The target is an HTH cro/C1-type domain-containing protein from Acinetobacter.

Target sequence: MTSTTDRINQKMKELGLSQADVMRGTGAGRATVSGWINGSNAPSAKYLESLAKTLKTTSSWILNGKEDSDRKLDNSVSLDLVATVTYAPVISWVQAGDFTDMESISNLAECEKLPLVPGAGKRSFYLEVKGLSNAPYFEEGEKICIDPDYQLCDIHTGEMIVVKCNDTATFKALISESNGYYLKPLNPNWSEQVIPLNEDCVLVGKYVGSFKPSRKFNLS

Starting minibinder sequence: SKNYTPEEISRILAEFRELIKQAKRDGEIWMLNFIELLLEFYLKRHPDSPNAKTARELLEMIRQ

The predicted pose of the binder on its target:
């Protein structure tokens, strides 16, 4: 059996609403909304209608967990729009290099999420670019989307991949030759320019798009 | 990377079980997809580990 507090938190999580969003939707102060979320206060009649509207549900459901038969077409449309947005997590390079390194897994519910790049497979994830091996084409802080549902034979020369060699994941361009596969950094000034992809390396996934962070350019 | 003991993996898989239940309740499809990926990767590398049976059970739970 769920409590009013549980139902409020459930709807906030479903809709991606912050405390500030609930404050704006209800007109309630921060302490009042915090009390609803932590269970120290129940919503009073004064706020119940606006809270139900903000949470896209009914007062009856908030108070008792009982559904009214008043589900409207507008709610259905809103649910359809939310259901079409797919997200992917931003994970660490340590985790990409060794998925059995599970320490960061306990934080999955709180990890950064980004909308999935159009056309990417639904099991894709993001990594944040670090280092200069692919500068200037990939900048530090850029979130690269990696689709794990490719095989190496489906990836062409010049496409970017993430591979794990030993315990280290790396992001490089693939070179496909008749005699084997090679990795190339995109930075022409990088010390290692052609790296054989040996049998100890495992494909993690293919780069399928990215989000660049905003930045300030030096105009001097 | 770090090598985890079978007991540490067992605790992590117990956490996965709770996350899967929560994600199903909350409709968090991305979390189900990502945990599925992690479990498949684990089983590919450790198909005969003491925890492999549990990992397969969790995959079935996701796919229901």

Structures and outcomes alike are computed rather than measured, with each effect drawn from a comparison of predicted interfaces.

The first trial makes the replacement Y4R in the binder's N-terminal loop. The variant's predicted affinity seems about the same as that of the starting design. Tyr4 lies against target Asp101 and hydrogen bonds to it and to the Glu103 backbone, whereas Arg4 bonds to the backbone of target Thr100 in a shifted pose. The new bond may offset the losses. The starting design remains the current lead.

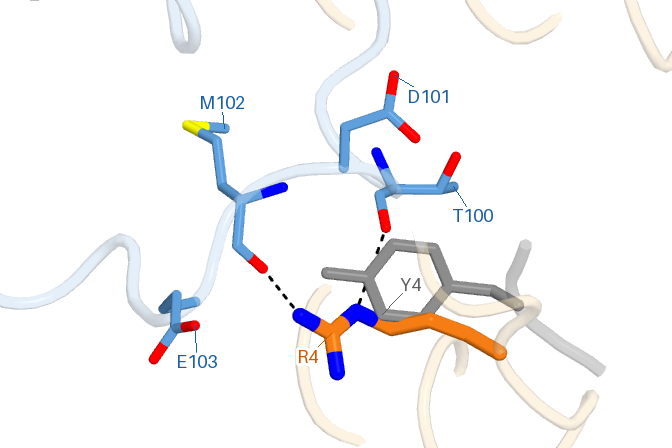
Y4R near target Thr100, Asp101, Met102 and Glu103, with the old side chain in gray, the new one in orange and target residues in blue. In every panel, a dashed line is a polar contact in that particular model; the text counts only contacts that most of the models share.

Next is F16Y, in the first helix, and the modelled affinity it confers roughly equals that of the current lead. Phe16 touches target Met102 and Ile105, while Tyr16 keeps only Met102. The binder moves, giving up the links from its Tyr4 to target Asp101 and from its Arg45 to target Asp98. The added hydroxyl finds no partner on the target, and the replacement is set aside.

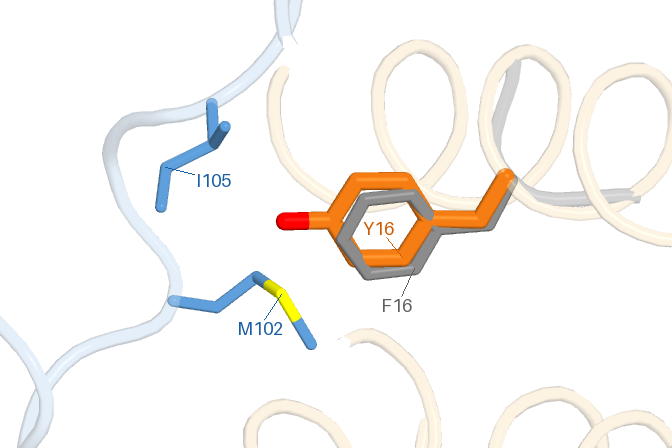
F16Y beside target Met102 and Ile105, with the old binder laid onto the new pose.

The binder is then changed by Y4F, E28G and E40K together. What follows for predicted binding is a large impairment. The variant cannot be placed reliably, so only the old contacts offer clues. Phe4 lacks the hydrogen-bonding hydroxyl of Tyr4, and Lys40 puts a positive charge where Glu40 pairs with target Arg123. Binder Glu28 has no stable contact, although glycine could loosen its loop. Repulsion from Arg123 is plausible, but no single replacement can be blamed.

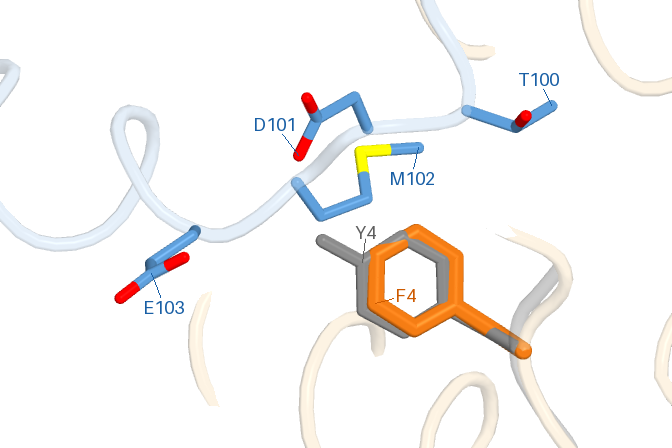
Y4F near target Thr100, Asp101, Met102 and Glu103, with the variant laid onto the earlier design's pose.

In silico, the affinity of the E36M variant declines relative to the current lead. Glu36, in the binder's second helix, also forms a salt bridge with target Arg123. Uncharged methionine cannot supply that attraction, which probably accounts for the decline, though the variant's position on the target is uncertain.

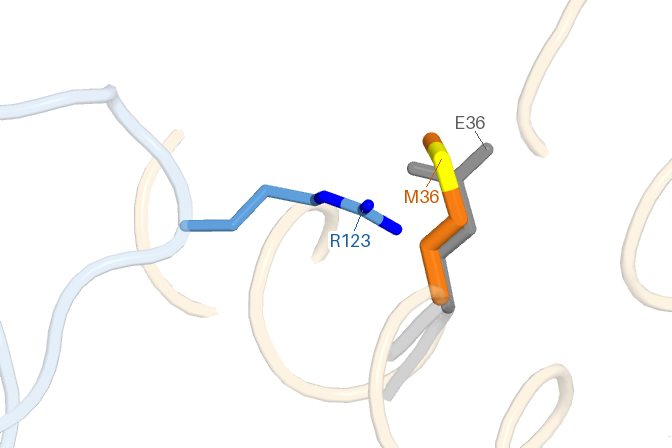
E36M and target Arg123.

For Y4K, the model indicates essentially unaltered binding. Lys4 trades the tyrosine's contacts for a hydrogen bond to the backbone of target Met102. As the pose adjusts, binder Leu19 meets target Ile105, while other contacts lapse, including that of binder Trp30 with target Tyr87. The aromatic ring at position 4 appears dispensable, and the starting design stays the current lead.

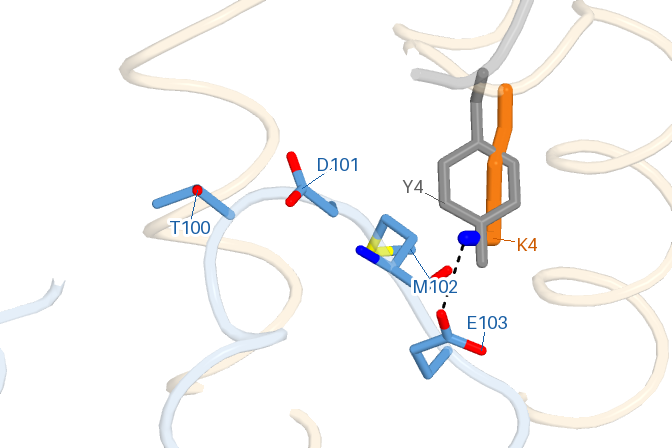
Y4K alongside target Thr100, Asp101, Met102 and Glu103.

The following trial combines F16Y, L37A and L38K. Compared with the current lead, this variant has a far higher predicted affinity. In the binder's second helix, Leu38 rests on target Phe99 and Ile105. Lys38 retains Ile105, hydrogen bonds to the target backbone at Asp98, Phe99 and Asp101, and forms a salt bridge with Glu103. Lysine suits such an acidic loop, since its hydrocarbon stem can pack while its charged tip engages oxygen atoms. Next to it, Leu37 contacts target Phe125 and Pro148, whereas the smaller Ala37 sits against Phe99 and Arg123.

In the altered pose, binder Tyr16 touches both target Met102 and Ile105 and bonds to the Glu103 backbone. Binder Ile9 and Leu13 also reach Met102, although Tyr4 releases target Asp101. Because F16Y alone is neutral, the gain presumably needs one or both of the other replacements, but their shares are unresolved. All three are carried forward as the current lead.

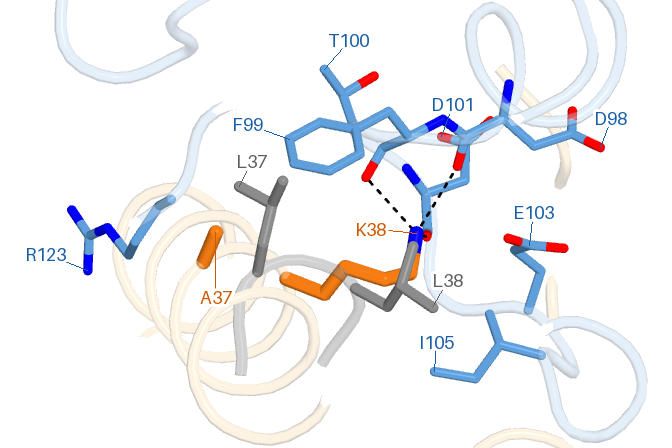
L38K and L37A with target Asp98, Phe99, Thr100, Asp101, Glu103, Ile105 and Arg123.

The computed affinity conferred by K38E trails that of the current lead by a wide margin. Glu38 loses the lysine's backbone bonds to target Asp98, Phe99 and Asp101, instead bonding to the Glu103 backbone and pairing with Arg123. The binder shifts, and its Glu15 loses a hydrogen bond to target Ser104. A carboxylate cannot donate hydrogen bonds to backbone carbonyls, which suggests that this site favors a positively charged donor.

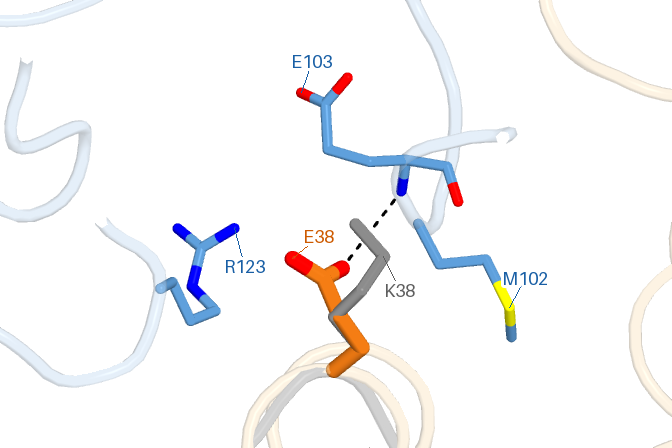
K38E with target Met102, Glu103 and Arg123, the old binder being laid onto the new pose.

The binder's second helix is next changed by I35F, and the expected consequence is severely impaired binding. Ile35 lies against target Ile105, which binder Tyr16 and Lys38 also touch. A rigid phenyl ring may be too bulky for this shared space, but no dependable model of the complex is available to confirm a clash.

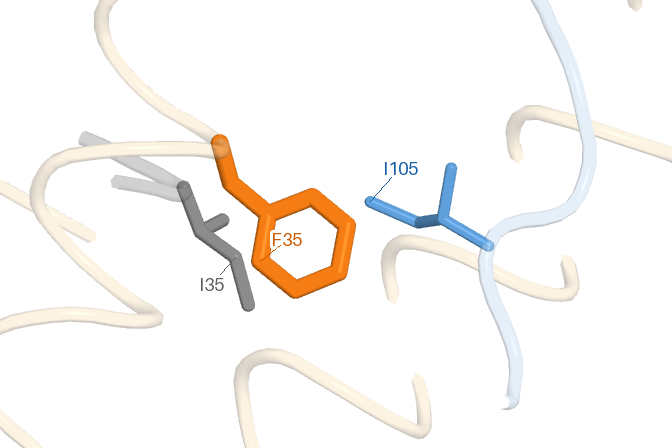
I35F and target Ile105.

With E15T, affinity in silico falls far below that of the current lead. From the binder's first helix, Glu15 hydrogen bonds to target Ser104 and to the backbone of Ile105 and Ser106. These lie at the start of a target helix, where exposed amide groups commonly welcome a carboxylate. Threonine is shorter and neutral and probably cannot fill that role, although the variant's pose is unresolved.

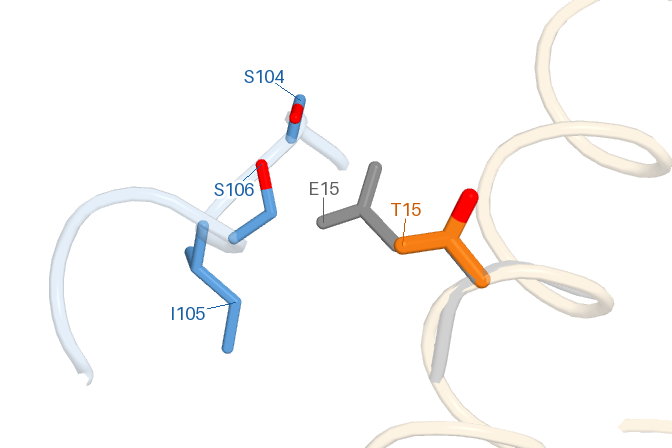
E15T near target Ser104, Ile105 and Ser106, with the variant laid onto the earlier design's pose.

For E40D, the model reports improved binding to the target. Asp40 keeps the salt bridge that Glu40 makes with target Arg123, and binder Lys38 gains contact with target Phe99. The shorter acid may hold the same charge pair with less flexibility, or let the helix settle more closely, but the contacts change too little to decide. The variant becomes the current lead.

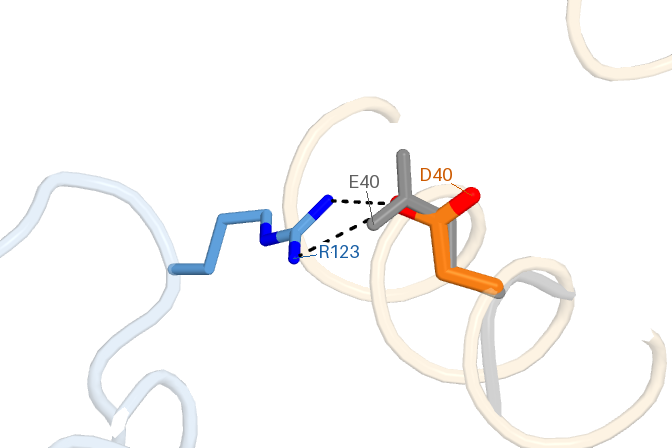
E40D and target Arg123, with the old binder laid onto the new pose.

The E36Y variant's predicted affinity, set against that of the current lead, is lower. Tyr36 still leans on target Arg123 but lacks the salt bridge of Glu36, and binder Asp40 loses its own bridge to that arginine. Together with E36M, this suggests that position 36 contributes through negative charge, for which packing alone is a poor substitute.

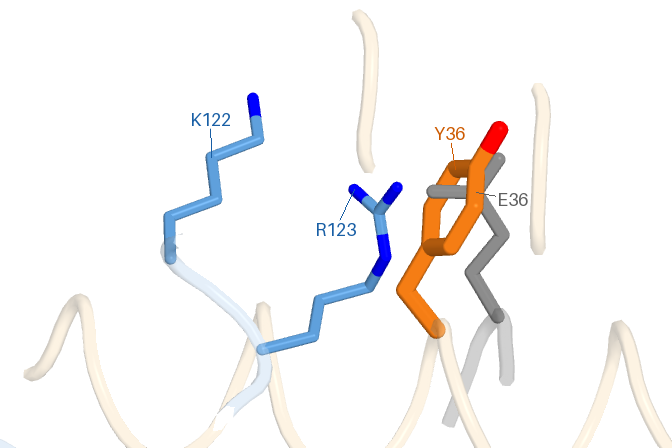
E36Y beside target Lys122 and Arg123.

Y4R is now tried on the current lead, and the modelled affinity it confers exceeds that of the lead. Here Tyr4 only grazes target Met102 and Glu103, while Arg4 hydrogen bonds to the Met102 backbone. In the starting design the same replacement costs the tyrosine's hydrogen bonds; now there is little to give up, which may explain the different outcome. Arg4 is incorporated into the current lead.

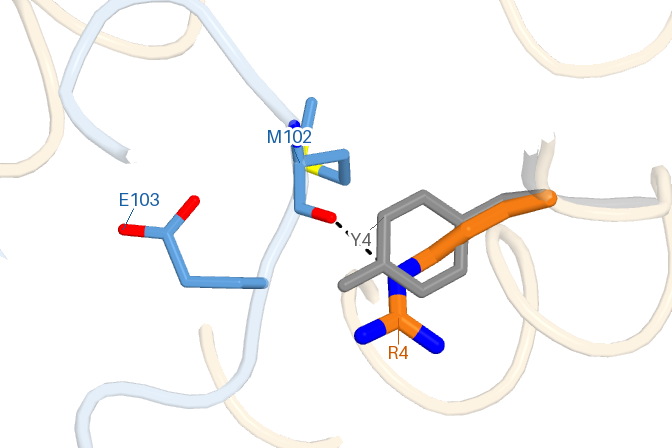
Y4R beside target Met102 and Glu103.

The first helix is then altered by E15P. What follows in the prediction is a steep loss of binding. Pro15 makes no lasting contact with the target, so the bonds from Glu15 to target Ser104, Ile105 and Ser106 disappear. Binder Ile9 also parts from target Met102, and binder Phe34 from target Ile105. Proline may distort the helix, but the result with threonine suggests that removing the glutamate is damaging in itself.

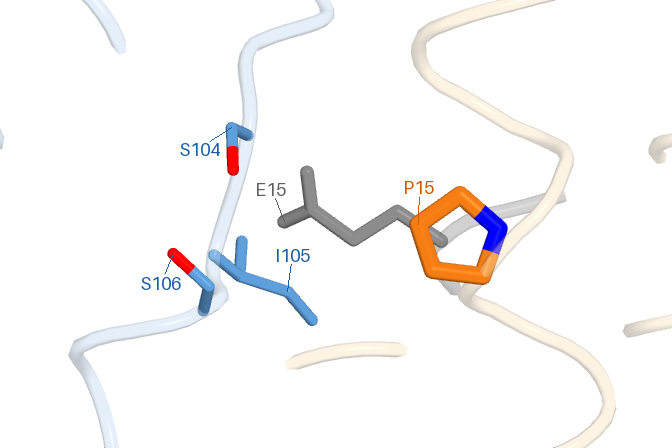
E15P with target Ser104, Ile105 and Ser106.

In silico, the F34Y variant's affinity is on par with that of the current lead. Phe34, in the binder's second helix, occupies a hydrophobic patch formed by target Pro89, Ile91, Phe99, Ile105, Leu108 and Phe125. Tyr34 keeps all of these except Phe125. The ring seems to do the work, with the hydroxyl merely tolerated, and Phe34 is retained.

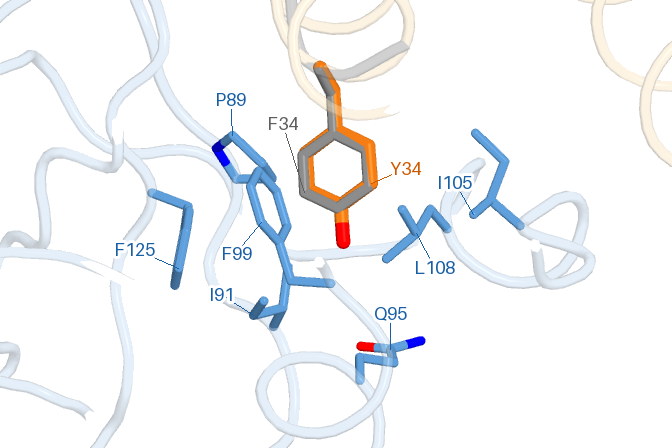
F34Y among target Pro89, Ile91, Gln95, Phe99, Ile105, Leu108 and Phe125.

For K2D, E15R and R45I together, the model returns greatly impaired binding. In the N-terminal loop, Asp2 loses the salt bridge from Lys2 to target Asp98. Arg15 only brushes target Ser104, without the hydrogen bonds of Glu15. In the second helix, Ile45 gives up the bond from Arg45 to the target Thr100 backbone and its salt bridge with Asp101. The other variants at position 15 make E15R a likely contributor, but this trial does not isolate it.

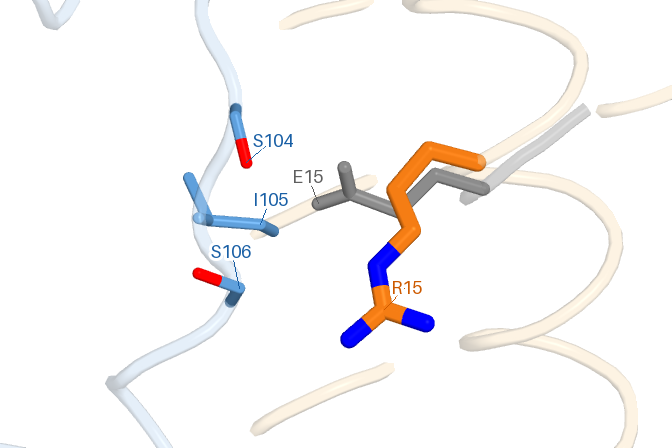
E15R with target Ser104, Ile105 and Ser106.

The K2R variant's computed affinity appears much the same as that of the current lead. Lys2 forms a salt bridge with target Asp98, and Arg2 forms one with target Glu103 instead. Exchanging acidic partners seems to be an even trade, and Lys2 is kept.

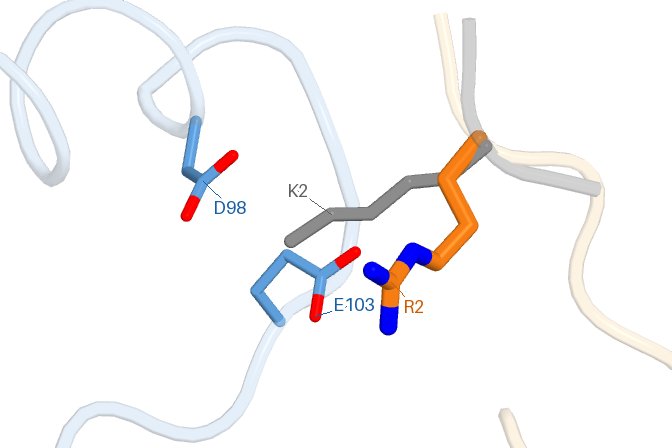
K2R with target Asp98 and Glu103.

The best design overall carries Y4R, F16Y, L37A, L38K and E40D. It is predicted to bind far better than the starting design, and its interface is modelled with confidence.

Final sequence: SKNRTPEEISRILAEYRELIKQAKRDGEIWMLNFIEAKLDFYLKRHPDSPNAKTARELLEMIRQ

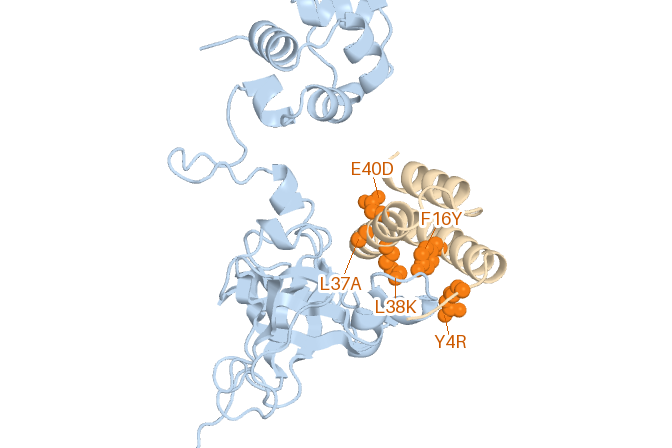
The whole final complex, with the target in pale blue, the binder in pale orange and the side chains that differ from the start as orange spheres.

Against this target, the predictions favor a hydrophobic center bordered by well-placed charges. An aromatic ring at binder position 34 covers the patch around target Pro89, Phe99 and Leu108, flanked by binder Trp30, Ile35, a small Ala37 and Phe41. Binder Ile9, Ile12, Leu13 and Tyr16 gather around target Met102. The acidic target loop from Asp98 to Glu103 is best met by positively charged hydrogen-bond donors, notably binder Lys38 and Arg4, with further contacts from Lys2 and Arg45. Acids are favored at binder position 15, where glutamate engages target Ser104 to Ser106, and at positions 36 and 40, facing target Arg123, with aspartate preferred to glutamate at 40.

The predictions argue against replacing binder Glu15, removing the charge at 36, reversing the charge at 38 or enlarging Ile35 to phenylalanine. They also favor retesting neutral replacements once the pose has moved, since arginine at position 4 helps only in the remodelled interface.